# Nanobody mutations at the helical face of an archaeal iron-sulfur cluster assembly protein

A tyrosine in a loop near the C-terminus marks this site, offering an aromatic ring beside helices that mix aliphatic and charged side chains. The target is an iron-sulfur cluster assembly protein, or possibly one domain of it, from a Candidatus Bathyarchaeota archaeon, and the binder is a 113-residue nanobody. All structures and outcomes below came from prediction, not from measurement.

Target sequence: MPVDESKLSEEERIVYNALKDIRDPELGFSIVEAGFIDEVKVEDGRARIIYHLSAPFCPPIFALQIGLDIKHKLHSLPFIRESEVILVDHWQSEEINKAIRDYKP

Starting nanobody: DVQLVESGGGLVQPGGSLRLSCAASESISRLGVMAWYRQGPGEQRELVAVIFSDGITIYADSVKGRFTISRDNAKNMVYLLMSNLRPEDTAVYYCNRYHGEPWGQGTQVTVSS

Modelled complex:
Amino acid sequence: MPVDESKLSEEERIVYNALKDIRDPELGFSIVEAGFIDEVKVEDGRARIIYHLSAPFCPPIFALQIGLDIKHKLHSLPFIRESEVILVDHWQSEEINKAIRDYKP
Amino acid sequence: DVQLVESGGGLVQPGGSLRLSCAASESISRLGVMAWYRQGPGEQRELVAVIFSDGITIYADSVKGRFTISRDNAKNMVYLLMSNLRPEDTAVYYCNRYHGEPWGQGTQVTVSS
């Protein structure tokens, strides 16, 4: 489901806007403007971001970079203590999600 | 700051092999995710291969099957074994943690017939 900005809390809006700076490493467009973000949730300093790419077979290295960049960006915000960044609809999502969970920004 | 010293580059013919080495000033066990990047002339630095502390590796499609990233935590070293090299692999190669700074000077790889 696309993110409805009108329903975001103040902190969720700050996060969403910060994610706009993240660029697809292959094509250079904003991942937010391209519609790749499916969920932005922030509660008690814990962020949950669900994202997808344009196709399930997009190169795994680019899928990984986007997820790691999201996690890095989240932890640059002073009110974020923990994060969960989840890639959906990718053929290698299980391995990539494990890698994202282990990344320590 | 983590200091990184890359080495092992050189001039090689297409189809050749090189082994790149990266020495880090801090424990790579504590740094976690280590990566090799490359930057061709006039290009932005791009991620080539990633190795996680638990041994998961992920490669750019352009190098998968030809390059192997590895780490030796005891020696504080990261390696990139490059085989079946192509002219498009010509670049300065850098190692770092993901989103790490500063960068080392890199090591030049030139693949030329």

Residues are numbered sequentially along each chain, without an antibody numbering scheme. The site comprised that tyrosine, Tyr103, and its neighbour Lys104, a helical stretch from Pro60 to His72, and another from Glu95 to Asp102. Every mutation was in the binder, and each candidate was made from and compared with the best design up to that point, the incumbent.

## 1. Arg30→Ser and Phe52→Met

Arg30 in CDR1 had no stable contact, while Phe52 in CDR2 lay against the target's Leu64 and Ala99. Predicted affinity rose, and the candidate became the incumbent. Ser30 grazed target Lys104, and Met52 packed against target Lys98 and Ala99. The backbones of binder Val33 and Ser53 gained hydrogen bonds to target Asp102, and binder Asp54 no longer sat close to that like charge. A flexible methionine may have let the loops settle better, though the pair did not separate the two mutations.

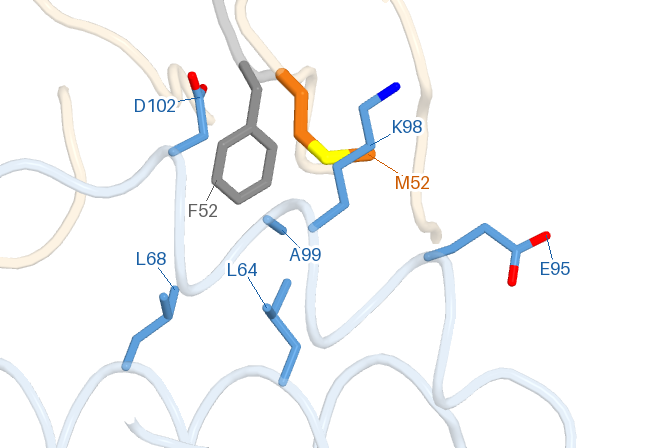
Phe52→Met near target Leu64, Lys98, Ala99 and Asp102, with the old side chain in gray, the new one in orange and target residues in blue. The close-ups each come from a single predicted structure, whose polar contacts are dashed; the text follows the consensus of the predictions, so the two can differ.

## 2. Val33→Lys and Arg97→Glu

Val33 in CDR1 rested on the target's Asp102 and Tyr103, with a backbone hydrogen bond to Asp102. Arg97 in CDR3 brushed target Lys104. Computed binding went down sharply, and the complex could not be modelled with confidence. Placing a charged lysine against a partly nonpolar surface was one plausible cause, but either mutation could have contributed.

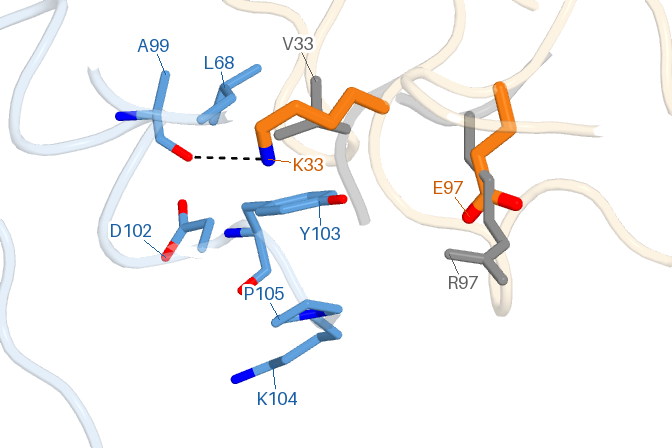
Val33→Lys and Arg97→Glu, with target Asp102, Tyr103 and Lys104.

## 3. Asp54→Ser and Tyr59→Ser

In CDR2, Asp54 formed a salt bridge with the target's Lys98, and Tyr59 lightly touched target Ile61. The candidate was predicted to bind worse. Ser54 hydrogen-bonded to target Asp102 instead, and binder Val33 lost its hold on that residue. Ser59 kept the marginal contact. Loss of the salt bridge was the likelier explanation, although it was not tested alone.

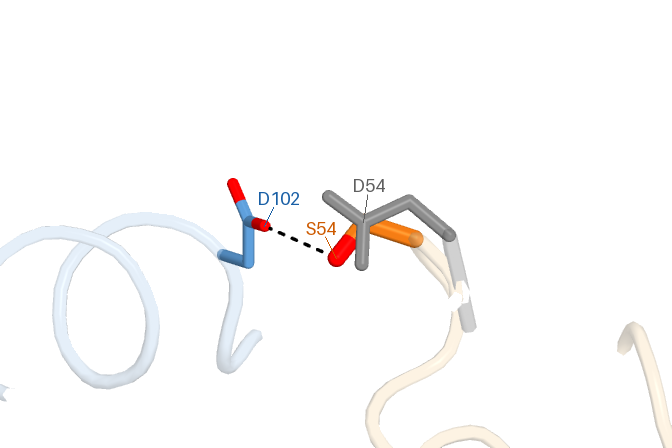
Asp54→Ser beside target Asp102, with the old binder laid onto the new pose.

## 4. Val33→Lys and Tyr98→Lys

Val33 contacted the target's Asp102 and Tyr103. Tyr98 in CDR3 packed against target Gln65, Leu68, Asp69 and Tyr103, and hydrogen-bonded to Asp69, to the backbone of Gln65 and, through its own backbone, to Tyr103. Predicted affinity fell steeply, leaving no reliable pose. Lysine could probably replace neither the valine's nonpolar packing nor the tyrosine's combination of ring and hydroxyl.

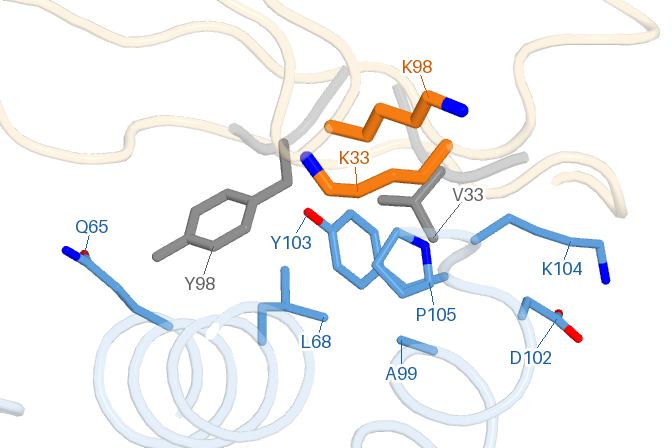
Tyr98→Lys and Val33→Lys among target Gln65, Leu68, Asp102 and Tyr103.

## 5. Met52→Arg and Ser53→Asn

Met52 lay on the target's Lys98 and Ala99, while Ser53 hydrogen-bonded to target Asp102 through both backbone and side chain. This CDR2 pair scored far below the incumbent, and its placement on the target was uncertain. Arginine may have been repelled by target Lys98, and asparagine may have been too large to preserve the serine's bonding geometry.

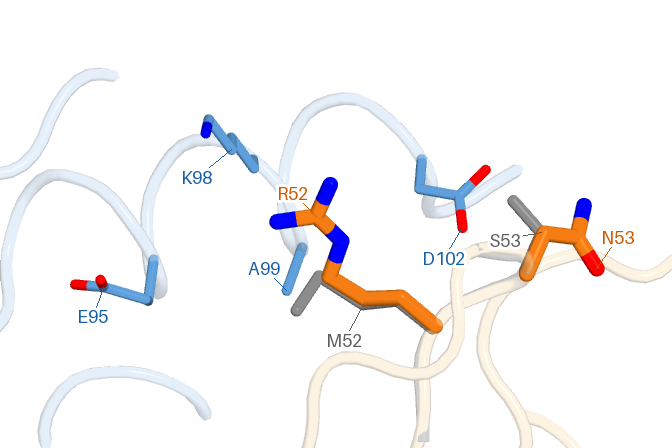
Met52→Arg and Ser53→Asn, with target Glu95, Lys98, Ala99 and Asp102.

## 6. Gly32→Glu and Val33→Asp

Gly32 in CDR1 just reached the target's Asp102, and Val33 engaged both Asp102 and Tyr103. Together the mutations were predicted to be harmful. Glu32 found no lasting partner, Asp33 only grazed target Ala99 and Asp102, and binder Ser53 lost its hydrogen bonds to Asp102. The added carboxylates probably repelled that aspartate while giving up nonpolar packing.

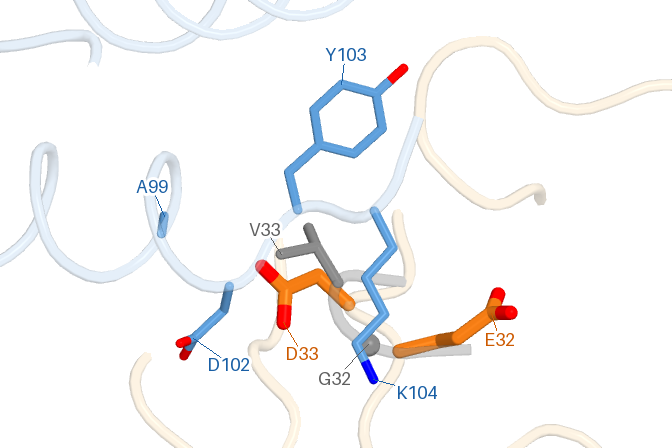
Val33→Asp and Gly32→Glu near target Ala99, Asp102 and Tyr103.

## 7. Tyr59→Phe

Tyr59 made only a glancing contact with the target's Ile61. Removing its hydroxyl was predicted to be harmless but brought no clear gain, so the incumbent stayed. Phe59 touched the same residue just as lightly, suggesting that the hydroxyl contributed little.

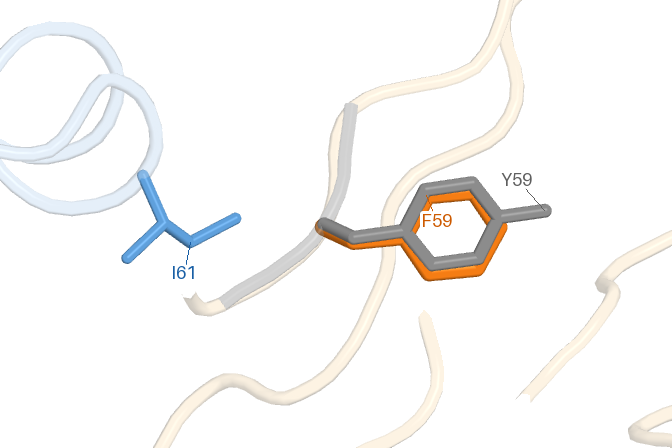
Tyr59→Phe beside target Ile61.

## 8. Arg97→Tyr and His99→Trp

In CDR3, Arg97 skimmed the target's Lys104, while His99 hydrogen-bonded to target Asp69 and leaned on target His72. Computed binding went down. Trp99 kept both of the histidine's interactions, but Tyr97 had no persistent contact. Binder Tyr98 lost its packing on target Gln65, and binder Val33 its backbone bond to target Asp102. Larger rings on either side of binder Tyr98 may have shifted the loop.

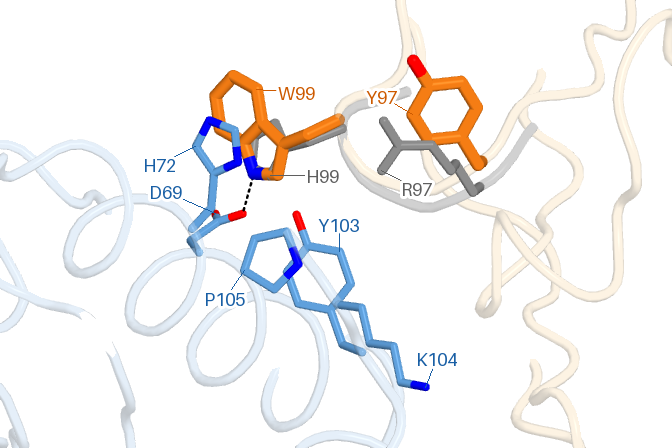
His99→Trp and Arg97→Tyr, with target Asp69, His72, Tyr103 and Lys104.

## 9. Met52→Tyr

Met52 packed against the target's Lys98 and Ala99. With tyrosine in its place, the nanobody was predicted to bind much worse. Tyr52 retained that packing and even added a hydrogen bond to the backbone of target Glu95. However, binder Val33 lost its backbone bond to target Asp102, and binder Ala60 left target Ile61. The rigid ring probably pushed neighbouring parts of the interface out of register.

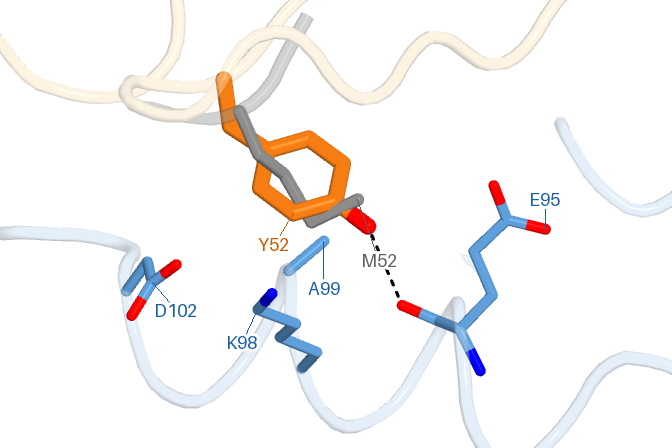
Met52→Tyr near target Glu95, Lys98, Ala99 and Asp102.

## 10. Met52→Phe

This mutation replaced the methionine lying on the target's Lys98 and Ala99 with the starting residue, while keeping Ser30. Predicted affinity fell. Phe52 returned to target Leu64 and Ala99, binder Val33 disengaged from target Asp102, and binder Asp54 again approached that like charge. The reversal showed that methionine itself mattered in the model, and suggested that this position suited a slender, flexible chain better than a ring.

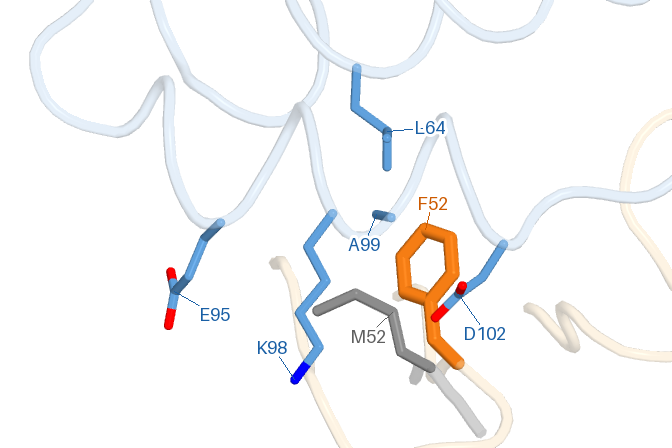
Met52→Phe, with target Leu64, Lys98, Ala99 and Asp102.

## 11. Ile58→Arg and Tyr98→Leu

Ile58 in CDR2 occupied a nonpolar patch formed by the target's Pro60, Ile61, Leu64 and Ile96. Tyr98 spanned target Gln65, Leu68, Asp69 and Tyr103. The candidate scored far below the incumbent and yielded no trustworthy model of the complex. It brought a charge to a hydrophobic patch and removed the tyrosine's ring and hydroxyl, and either could have accounted for the loss.

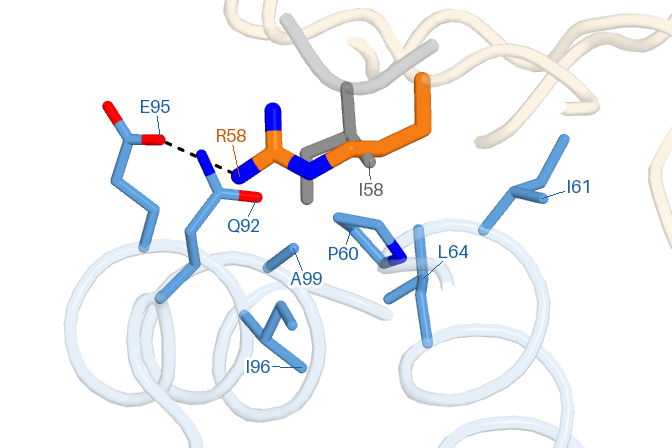
Ile58→Arg near target Pro60, Ile61, Leu64 and Ile96.

## 12. Gly32→Leu

Gly32 had only a faint contact with the target's Asp102. Adding a leucine side chain was predicted to be very harmful. Leu32 packed against target Asp102 and Lys104, but binder Val33 lost both its packing and its backbone bond to Asp102, and binder Asp54 moved near that aspartate. Glycine probably provided the room, or the backbone conformation, that CDR1 needed to approach closely.

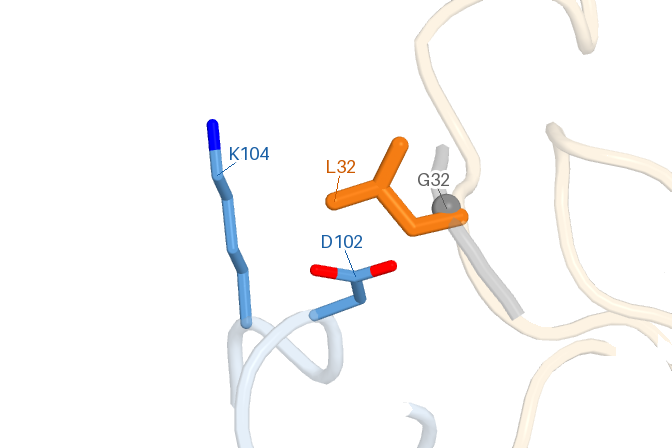
Gly32→Leu beside target Asp102 and Lys104.

## 13. Ile58→Met

Ile58 sat against the target's Pro60, Ile61, Leu64 and Ile96. The methionine variant was predicted to bind worse. Met58 kept most of these partners but lost Pro60, while binder Ala60 left target Ile61 and binder Met52 left target Lys98. The compact, branched isoleucine apparently fitted this patch better than a linear chain.

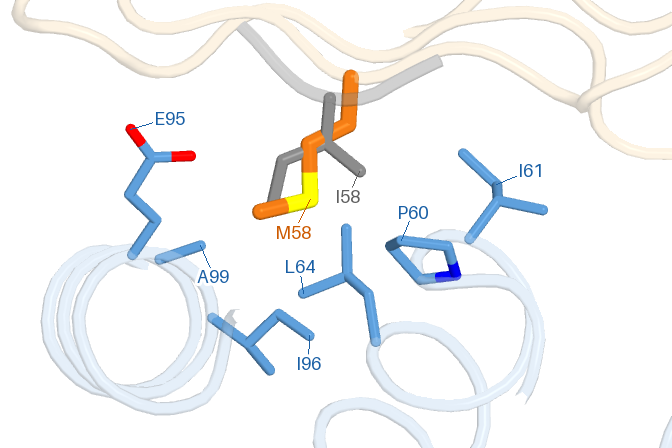
Ile58→Met, with target Pro60, Ile61, Leu64 and Ile96.

## 14. Ile56→Ser

Ile56 in CDR2 packed against the target's Lys98. Computed binding went up, and this candidate took over as the incumbent. Ser56 hydrogen-bonded to that lysine, and binder Ile58 exchanged its contact with target Ile61 for one with target Glu95. A small hydroxyl-bearing residue probably suited this charged part of the helix better than a hydrocarbon side chain.

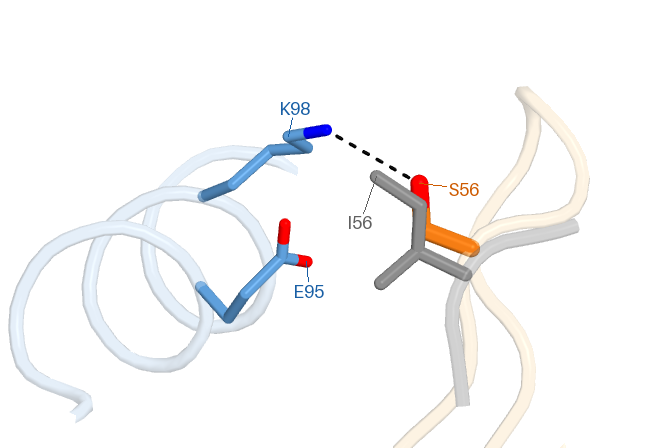
Ile56→Ser near target Glu95 and Lys98.

## 15. Arg97→Glu

In the new incumbent, Arg97 hydrogen-bonded to the backbone of the target's Lys104. Reversing its charge made predicted affinity fall. Glu97 made no stable contact despite the nearby lysine, and binder Val33 came away from target Asp102. The arginine seems to have served as a donor to the backbone, a role that glutamate could not fill.

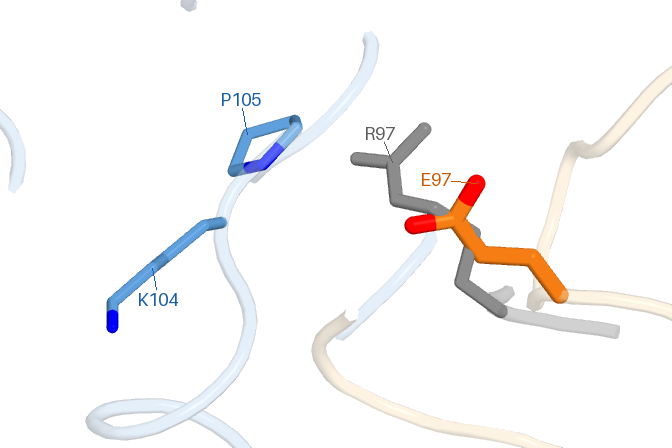
Arg97→Glu beside target Lys104 and Pro105.

## 16. Tyr98→Met

Tyr98 packed against the target's Gln65, Leu68, Asp69 and Tyr103, with hydrogen bonds to all but Leu68. The candidate scored below the incumbent. Met98 kept only the packing on Leu68 and Tyr103, and extra packing by binder His99 on target Leu68 and Asp69 did not compensate. The position appeared to need the tyrosine's reach and hydrogen bonding as well as nonpolar bulk.

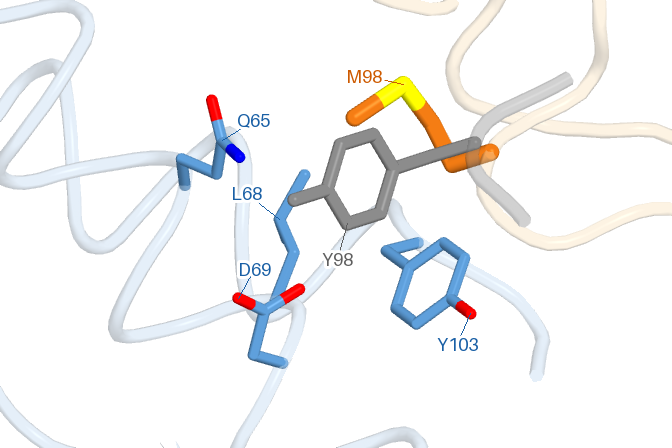
Tyr98→Met among target Gln65, Leu68, Asp69 and Tyr103.

## 17. Ile58→Leu

Ile58 now contacted the target's Leu64, Glu95 and Ile96. Its isomer was predicted to bind worse. Leu58 retained only Leu64, and binder Met52 and Ser56 both lost their interactions with target Lys98. As with methionine, hydrophobicity alone was insufficient, which suggested that branching close to the backbone mattered here.

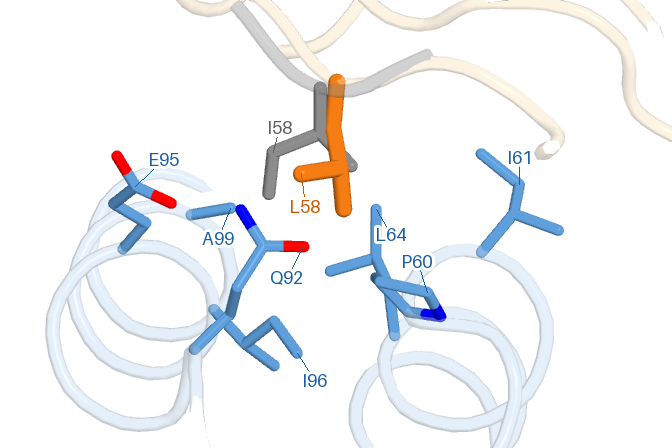
Ile58→Leu, with target Leu64, Glu95 and Ile96.

## 18. Val33→Leu

Val33 packed against the target's Asp102 and Tyr103 and bonded to Asp102 through its backbone. Lengthening it was predicted to be helpful, and the candidate became the incumbent. Leu33 preserved the backbone bond and the Tyr103 contact while reaching target Leu68 and Ala99. It probably filled a nonpolar space between the helices, which would also explain why candidates with charged residues here fared poorly.

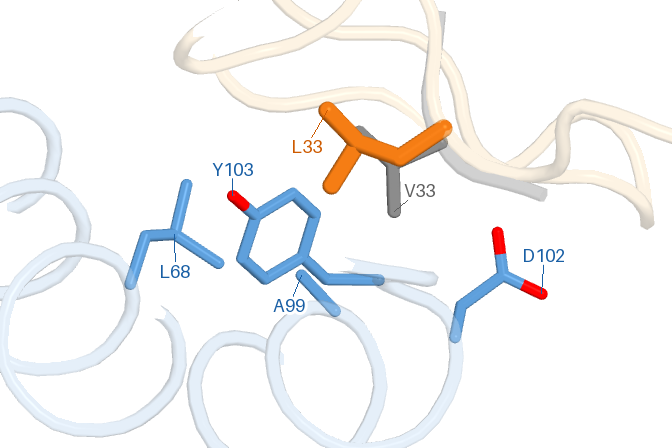
Val33→Leu among target Leu68, Ala99, Asp102 and Tyr103.

## 19. His99→Arg

His99 hydrogen-bonded to the target's Asp69 and rested against target His72. Predicted affinity was essentially unchanged, and the incumbent was retained. Arg99 formed a salt bridge with Asp69 and kept the His72 contact, while binder Ile58 regained target Pro60 and Ile61. These added contacts did not explain the flat result.

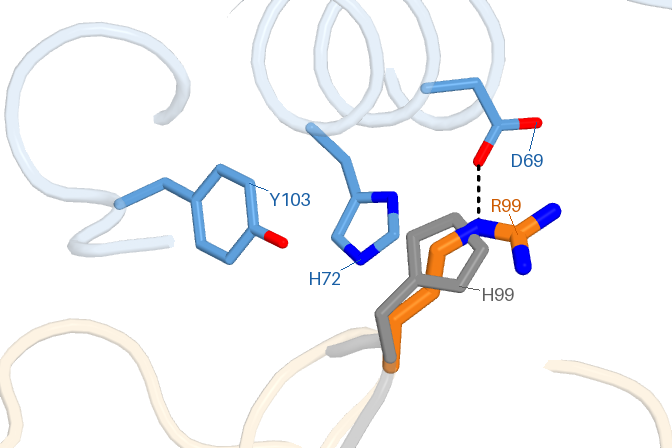
His99→Arg near target Asp69, His72 and Tyr103.

## The final design and what the target favors

The best design was candidate 18, which carried Arg30→Ser, Val33→Leu, Phe52→Met and Ile56→Ser. It was predicted to bind far better than the starting nanobody, with a confidently modelled interface. Ser30 made a backbone hydrogen bond to target Lys104, although its own contribution was never isolated.

Final nanobody: DVQLVESGGGLVQPGGSLRLSCAASESISSLGLMAWYRQGPGEQRELVAVIMSDGSTIYADSVKGRFTISRDNAKNMVYLLMSNLRPEDTAVYYCNRYHGEPWGQGTQVTVSS

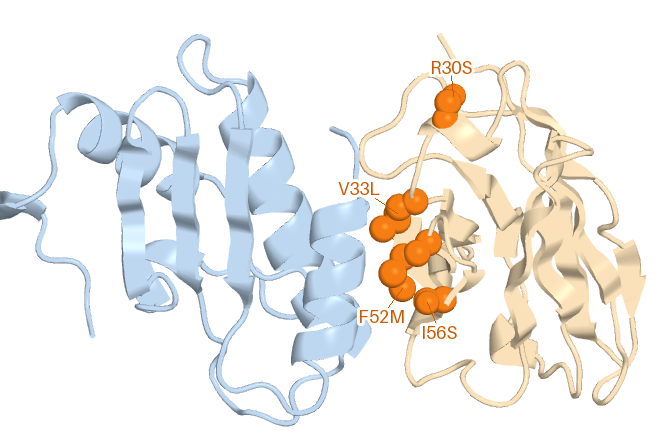
The whole final complex, with the target in pale blue, the binder in pale orange and side chains that differ from the start as orange spheres.

The predictions favored a nonpolar centre with closely matched shapes: binder Leu33 against target Leu68, Ala99 and Tyr103, flexible Met52 over target Lys98 and Ala99, and β-branched Ile58 on target Leu64 and Ile96. Binder Tyr98 linked the target's Gln65 and Asp69 to Tyr103, and no replacement matched it.

Around this centre, the predictions favored polar partners. Target Lys98 was served by binder Asp54 and Ser56, and the backbone of target Lys104 by a donor at binder position 97. Target Asp69 accepted histidine or arginine at binder position 99. Target Asp102 took hydrogen bonds from binder Ser53 and the backbone of residue 33, and the latter bond was lost in many poorer candidates.

The models argued against side chains at binder position 32, aromatic rings at 52, charges at 33 or 58, and acidic groups close to target Asp102. A new contact was seldom predicted to help when it displaced those already in place.